# Substitutions in an antibody Fv against an S1 motif domain

The target is the S1 motif domain of polyribonucleotide nucleotidyltransferase from Thermus thermophilus.

Target sequence: GEIYEGTVTRITPFGAFISLFPGTEGLLHISQIAPGRVERVEDHLKVGDVIKVKVHRIDERGKIDLIRP

Starting Fv, numbered sequentially along each chain: VH: QVQLVQSGAEVKKPGSSVKVSCKASGYTFTYPDVNWVRQAPGQGLEWMGRIVPFLGLTDYNGKFKGRVTITADKSTSTAYMELSSLRSEDTAVYYCAREKIGTFSLDYWGQGTLVTVSS VL: DIVMTQTPLSLPVTPGEPASISCRSSKSLVSSRGNSLLYWYLQKPGQSPQLLIYQASKRASGVPDRFSGSGSGTDFTLKISRVEAEDVGVYYCAQNLEVPMTFGGGTKVEIK

This is the structural model for those sequences.
Amino acid sequence: GEIYEGTVTRITPFGAFISLFPGTEGLLHISQIAPGRVERVEDHLKVGDVIKVKVHRIDERGKIDLIRP
Amino acid sequence: QVQLVQSGAEVKKPGSSVKVSCKASGYTFTYPDVNWVRQAPGQGLEWMGRIVPFLGLTDYNGKFKGRVTITADKSTSTAYMELSSLRSEDTAVYYCAREKIGTFSLDYWGQGTLVTVSS
Amino acid sequence: DIVMTQTPLSLPVTPGEPASISCRSSKSLVSSRGNSLLYWYLQKPGQSPQLLIYQASKRASGVPDRFSGSGSGTDFTLKISRVEAEDVGVYYCAQNLEVPMTFGGGTKVEIK
Repeated sequence: GEIYEGTVTRITPFGAFISLFPGTEGLLHISQIAPGRVERVEDHLKVGDVIKVKVHRIDERGKIDLIRP
Repeated sequence: QVQLVQSGAEVKKPGSSVKVSCKASGYTFTYPDVNWVRQAPGQGLEWMGRIVPFLGLTDYNGKFKGRVTITADKSTSTAYMELSSLRSEDTAVYYCAREKIGTFSLDYWGQGTLVTVSS
Repeated sequence: DIVMTQTPLSLPVTPGEPASISCRSSKSLVSSRGNSLLYWYLQKPGQSPQLLIYQASKRASGVPDRFSGSGSGTDFTLKISRVEAEDVGVYYCAQNLEVPMTFGGGTKVEIK
């Protein structure tokens, strides 16, 4: 639930991977990138961007699901 | 080869609940939204809600006043819609449909599940 | 909620002739990218709905080019240039800009 500054490491059609700490990465789903309908991730983010994110959950396999604050 | 296969028809009594399953194959289930749409006999289409399987986040049509619960099981690639406190007007065919990322179209639909609510 | 209004409710057609269906939304359907988030679905007798047109004018995969969509904002049209027997069914417009997603009341196309 804490807010982190993370760096965009990879863009995909379904979202962006965000590095929170070395060795720790989460996925920011396309629905969570900006208010309203987001049609393409690359319209809003690029690799290297530093953005604020919030941990939504960590699933049973340890994958980190991110949202925007 | 995308396919959404729903559970079979059900007959239910007023006041009970029904849970319809929607098993997805032929695509990565986790990322596209799954929507639920129903159709009462002789009537048009009514959107019930949707889920992002990756996040477990849902949006619901407020007309159902909290009677609808949509869930997803990523390990089995299956979405579920549960409708509680059933009434005769809930008799309908219930469809699941995949929402395509970026375009927001419902591009693949399940075969539909008839739920009959009779006293 | 965004109200979707379709006309006509019933459309008897002669095979080989054109058909036109109107859909009007109570609110602009234009996204931040300028696309109209308006969709056309066909439900053939006894079948699930199927996508015909997305984002007002783009044909879904496998949809014949006799189907075309037009319009922007609040006024939209689906045209079938030459109706075939397999085109019978109920056509629905829908918006997916805002929750709840909403559908038009449907237009039943049938051969006369």

All structures and binding outcomes here come from computation, and none has been measured.

## Heavy Tyr31→Leu and light Arg33→His

Q: Heavy Tyr31 rests against target Phe14 and Leu27 and makes a backbone hydrogen bond to His29. Light Arg33 touches target Glu39 and forms a salt bridge with Asp43, near the like-charged Arg40. What happens with leucine and histidine in their places?

A: Predicted affinity falls sharply, so the starting design remains the template, the best design so far. The mutant cannot be placed reliably on the target. Losing the aromatic ring, the salt bridge or both could be responsible.

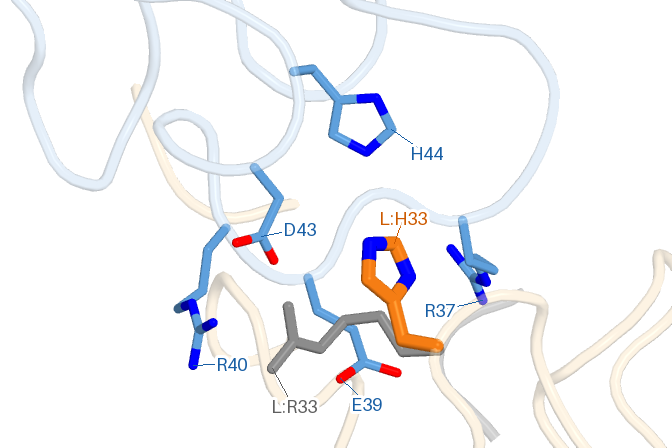
Light Arg33→His near target Glu39, Arg40 and Asp43, with the old side chain gray, the new one orange and target residues blue. The close-ups each come from a single predicted structure, whose polar contacts are dashed; the text counts only contacts that most of the models share.

## Heavy Gly102→Ser

Q: Heavy Gly102, in CDR-H3, only grazes target Glu39. How does serine compare?

A: The mutant scores far below the template and has no dependable bound structure. So faint a contact does not explain the loss. The loop may need a backbone shape that glycine allows, or lack room for a side chain.

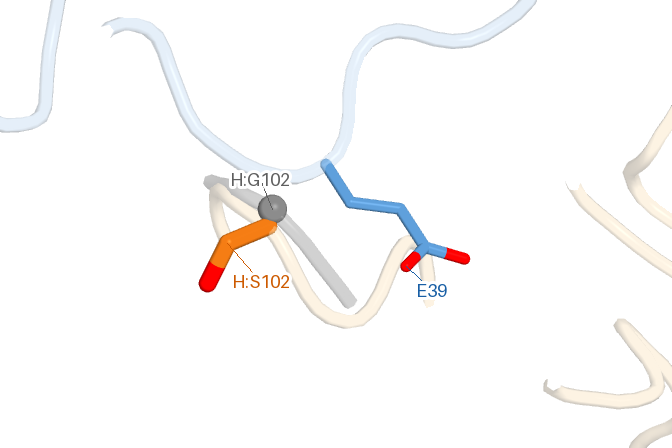
Heavy Gly102→Ser beside target Glu39.

## Heavy Gly102→Arg and Phe104→Glu

Q: Heavy Gly102, beside target Glu39, becomes arginine. Heavy Phe104, which lies against target Arg37 and Glu39, becomes glutamate. What do the two charges do?

A: Computed binding goes down steeply, and the binding geometry is uncertain. Although both charges have potential partners nearby, any attraction is probably outweighed by losing the glycine, the ring or both.

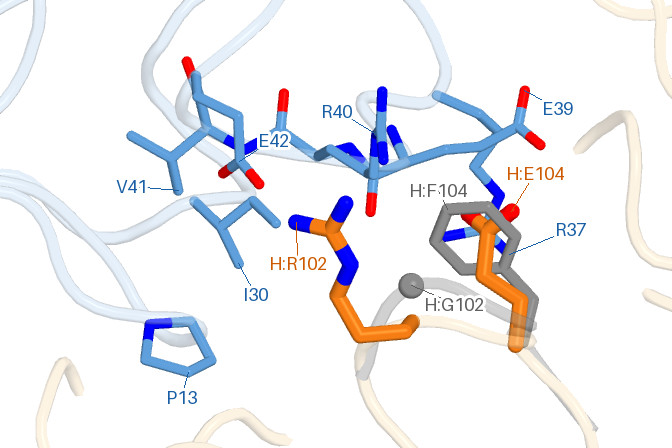
Heavy Gly102→Arg and Phe104→Glu, overlaid on the template's pose, with target Arg37, Glu39 and Arg40.

## Light Ser32→Trp and Arg33→Met

Q: Light Ser32 has marginal contact with target Arg37, while light Arg33 touches target Glu39 and pairs with Asp43. How do tryptophan and methionine fare here?

A: The modelled interaction gets weaker, with no trustworthy placement. Methionine cannot form the salt bridge, which is one plausible cost, but the bulky tryptophan may also interfere.

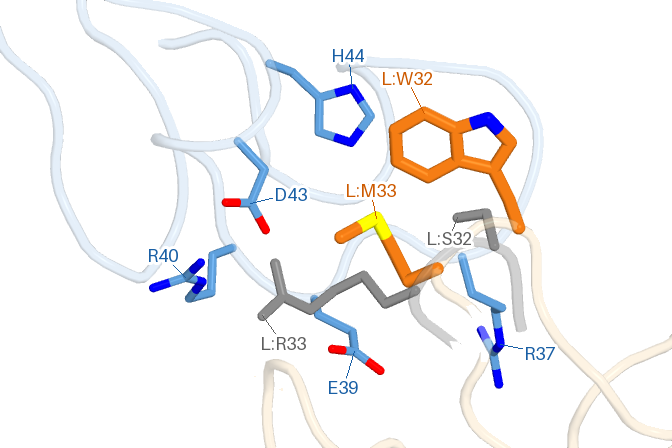
Light Ser32→Trp and Arg33→Met near target Arg37, Glu39 and Asp43.

## Heavy Tyr31→Glu and Leu55→Asp

Q: Heavy Tyr31 covers target Phe14 and Leu27. Heavy Leu55 meets target His29, Gln32 and His56, with a backbone hydrogen bond to the last. What if both become acidic?

A: Predicted affinity falls a long way, and the new contacts cannot be established. Carboxylates are costly to remove from water, so they are probably poor replacements for these packing side chains.

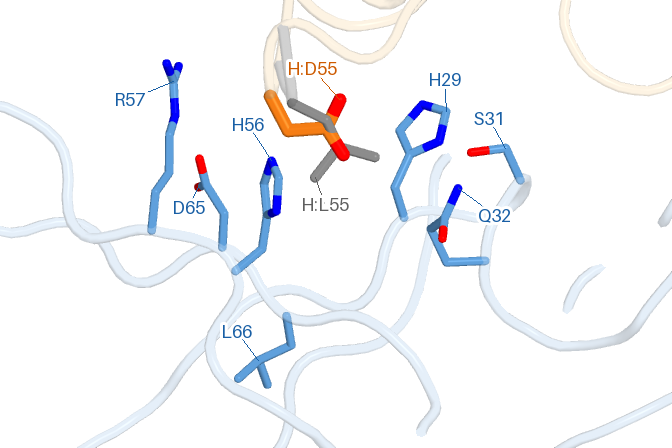
Heavy Leu55→Asp, overlaid on the template's pose, with target His29, Gln32 and His56.

## Heavy Tyr31→Lys and light Leu97→Met

Q: Lysine replaces heavy Tyr31 over target Phe14 and Leu27, and methionine replaces light Leu97, which just brushes target Arg37. Where does this mutant land?

A: It scores far below the template, without a settled pose. The tyrosine is the likelier loss, since it has more contact to give up and its nonpolar partners offer little to a charge, but neither substitution is isolated.

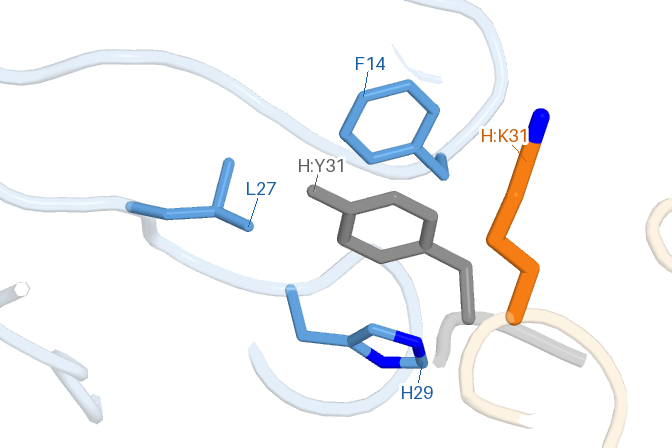
Heavy Tyr31→Lys with target Phe14, Leu27 and His29.

## Heavy Gly56→Asp and Phe104→Tyr

Q: Heavy Gly56 has no lasting contact with the target, and heavy Phe104 lies against target Arg37 and Glu39. What follows from aspartate at the first and tyrosine at the second?

A: Computed binding goes up, and this mutant becomes the template. Heavy Asp56 forms a salt bridge with target Arg57. Heavy Tyr104 keeps the ring's contacts and also touches target Val38, hydrogen bonding to its backbone. Meanwhile, heavy Glu99 loses its salt bridge with target Arg37. The new polar bonds seem to outweigh that loss, though their shares are unknown.

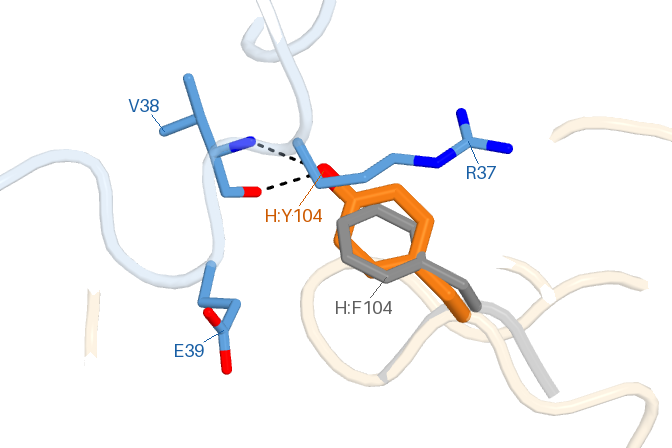
Heavy Phe104→Tyr with target Arg37, Val38 and Glu39.

## Heavy Gly102→Leu and Tyr104→Glu

Q: Heavy Gly102 skims target Val38 and Glu39, while heavy Tyr104 spans target Arg37 to Glu39 and bonds to the Val38 backbone. How do leucine and glutamate compare?

A: The modelled interaction gets much weaker, and no reliable pose emerges. As with the earlier pair at these positions, a crowded or distorted loop and a missing ring are both plausible causes.

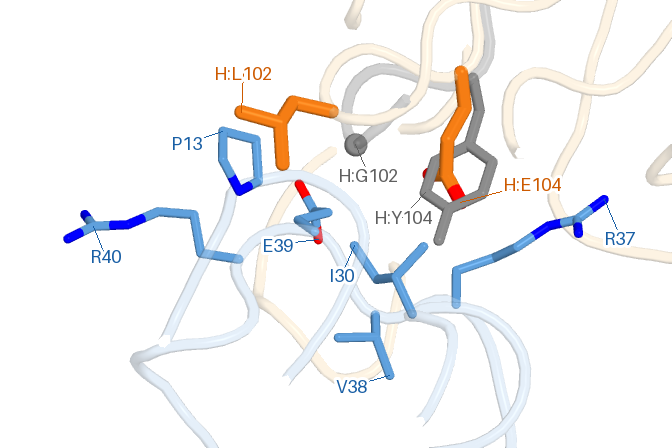
Heavy Gly102→Leu and Tyr104→Glu, overlaid on the template's pose, with target Arg37, Val38 and Glu39.

## Heavy Leu55→Ile and Ile101→Ser

Q: In the template, heavy Leu55 contacts target Gln32 and His56, and heavy Ile101 nestles against target Phe14 and Ile30. What is the effect of isoleucine at 55 with serine at 101?

A: There is a large fall in predicted affinity, and the pose is unresolved. Leucine to isoleucine preserves size and hydrophobicity, so suspicion rests mainly on serine, which is small and polar for that nonpolar patch.

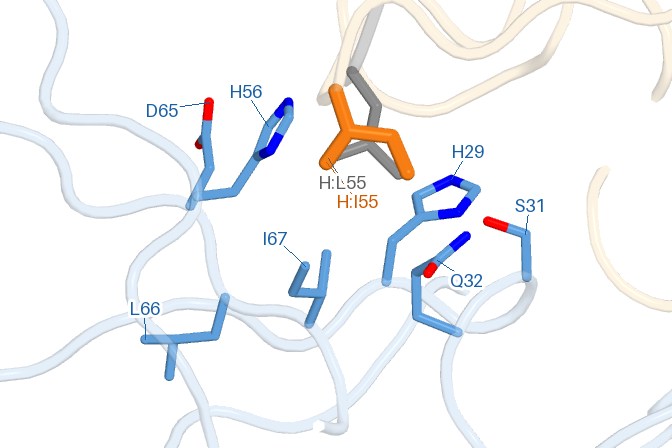
Heavy Leu55→Ile near target His29, Gln32 and His56.

## Light Leu37→Ser

Q: Light Leu37 leans on target Arg37. What does serine do in its place?

A: Computed binding goes down. Serine makes no consistent contact with the target, which suggests that leucine's reach helps enclose the long arginine side chain.

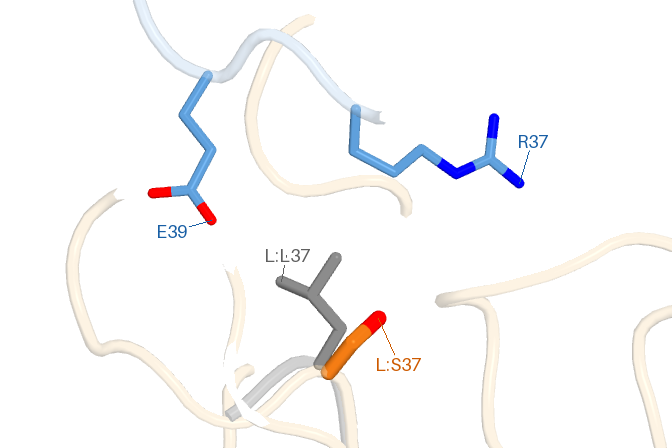
Light Leu37→Ser with target Arg37 and Glu39.

## Heavy Phe54→Tyr and light Asn96→Gln

Q: Heavy Phe54 sits against target Leu27, His29 and Asp65. Light Asn96 holds target Arg37 through backbone and side-chain hydrogen bonds. How do the slightly longer tyrosine and glutamine perform?

A: The mutant scores below the template. Heavy Tyr54 keeps the packing and adds hydrogen bonds to target Asp65 and the Leu27 backbone, plus a backbone bond to Arg57. Light Gln96 retains the bonds to target Arg37. These contacts do not explain the decline, and they show that added hydrogen bonds need not raise predicted affinity.

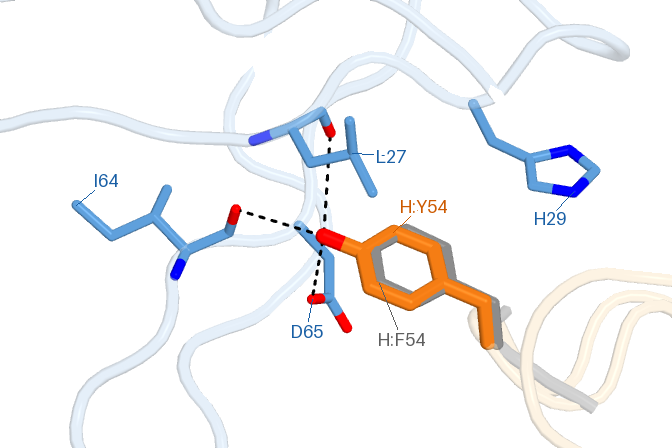
Heavy Phe54→Tyr with target Leu27, His29 and Asp65.

## Heavy Tyr31→Gly and Asp56→Gln

Q: Heavy Tyr31 covers target Phe14 and Leu27, and heavy Asp56 pairs with target Arg57. What results when they become glycine and glutamine?

A: Predicted affinity falls heavily, leaving no credible pose to inspect. Glycine has no side chain to cover the patch and glutamine has no charge for a salt bridge, so both may contribute.

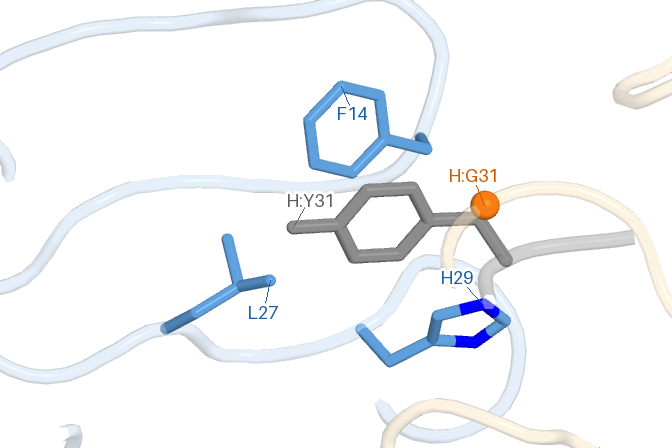
Heavy Tyr31→Gly with target Phe14, Leu27 and His29.

## Heavy Phe54→Leu and Leu55→Ile

Q: Heavy Phe54 contacts target Leu27, His29 and Asp65, and heavy Leu55 contacts target Gln32 and His56. How does a leucine and isoleucine pair compare?

A: The modelled interaction gets stronger, and both substitutions enter the template. The packing partners stay the same, and heavy Ile55 keeps the backbone hydrogen bond to target His56. Heavy Leu54 makes a backbone hydrogen bond to target Arg57, and heavy Lys74, in the framework, gains a salt bridge with target Asp65. The reshaped pair may let CDR-H2 settle more snugly. Since isoleucine is tolerated here, heavy Ile101→Ser looks more likely to have caused the earlier loss.

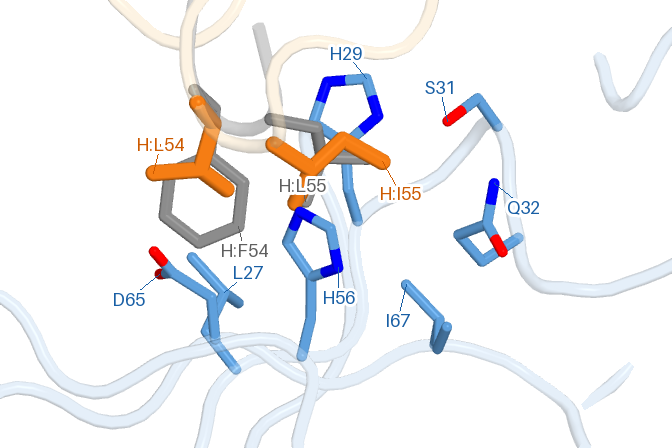
Heavy Phe54→Leu and Leu55→Ile with target Leu27, His29, Gln32, His56 and Asp65.

## Heavy Asp33→Ala

Q: Heavy Asp33, in CDR-H1, makes only glancing contact with target His29. What does alanine change?

A: Predicted affinity rises, making this mutant the template. Alanine has no persistent contact with the target, so direct contacts do not account for the gain. One possibility is that it spares the cost of partly burying a charge that has no good partner.

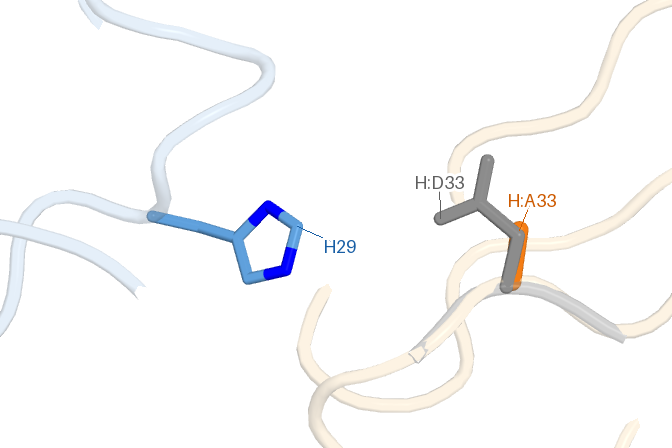
Heavy Asp33→Ala beside target His29.

## Heavy Tyr104→Val

Q: Heavy Tyr104 lies along target Arg37, Val38 and Glu39 and hydrogen bonds to the Val38 backbone. How does valine fare?

A: Computed binding goes down by a wide margin. Valine reaches only target Arg37. Elsewhere, heavy Glu99 regains its salt bridge with that arginine and light Gln55 gains a hydrogen bond to target Glu39, but these apparently cannot replace the ring's broad surface and its hydroxyl.

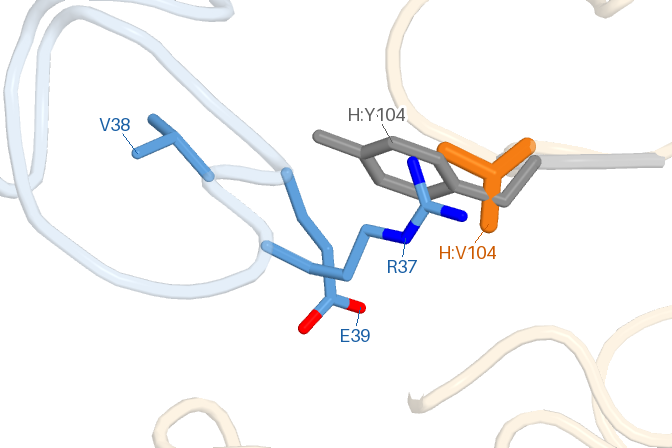
Heavy Tyr104→Val with target Arg37, Val38 and Glu39.

## Light Asn96→Leu

Q: Light Asn96 bonds to target Arg37 through both backbone and side chain. What happens with leucine, which is similar in size but nonpolar?

A: The mutant scores below the template. Only the backbone hydrogen bond survives, so the amide's bond to the arginine probably matters.

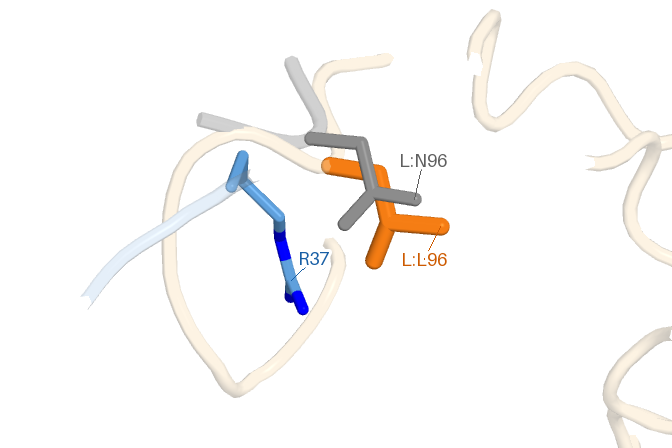
Light Asn96→Leu beside target Arg37.

## The substitutions carried forward

The best design carries heavy Asp33→Ala, Phe54→Leu, Leu55→Ile, Gly56→Asp and Phe104→Tyr, with the light chain unchanged. Its predicted affinity is far above that of the starting Fv, and its interface is modelled with confidence.

Final sequence: VH: QVQLVQSGAEVKKPGSSVKVSCKASGYTFTYPAVNWVRQAPGQGLEWMGRIVPLIDLTDYNGKFKGRVTITADKSTSTAYMELSSLRSEDTAVYYCAREKIGTYSLDYWGQGTLVTVSS VL: DIVMTQTPLSLPVTPGEPASISCRSSKSLVSSRGNSLLYWYLQKPGQSPQLLIYQASKRASGVPDRFSGSGSGTDFTLKISRVEAEDVGVYYCAQNLEVPMTFGGGTKVEIK

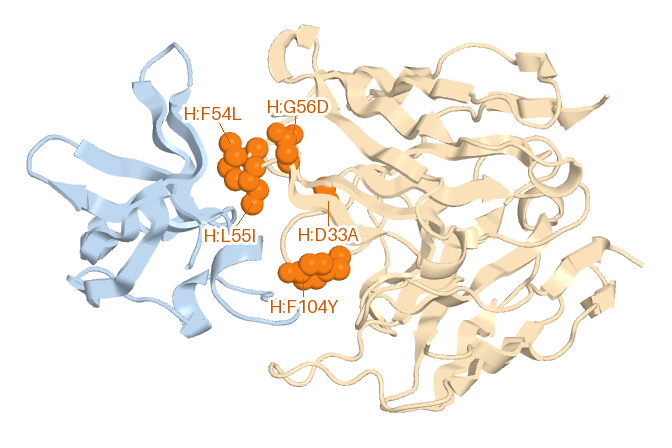
The whole final complex, with the target pale blue, the binder pale orange and the side chains that differ from the start as orange spheres.

## What this target wants from a binder

The predictions favor nonpolar cover over target Phe14, Leu27 and Ile30, supplied by heavy Tyr31 and Ile101. Every mutant that replaces either scores far lower, although each also carries a second substitution. In CDR-H2, they favor aliphatic heavy Leu54 and Ile55 against target Leu27, His29, Gln32 and His56, followed by an acidic heavy Asp56 facing target Arg57.

The target loop from Arg37 to Glu39 is best served by an aromatic ring at heavy 104, where tyrosine can also bond to the backbone. Light Leu37 and Asn96 give target Arg37 packing and hydrogen bonds. Light Ser31 and Asn35, never varied, hydrogen bond to target Glu39, and light Arg33 supplies a positive charge for target Asp43.

The predictions also favor glycine at heavy 102 and alanine over aspartate at heavy 33, so positions with little contact still matter. They argue against putting charges in place of the main packing residues, and against shrinking heavy Tyr31, Ile101 and Tyr104 or light Leu37.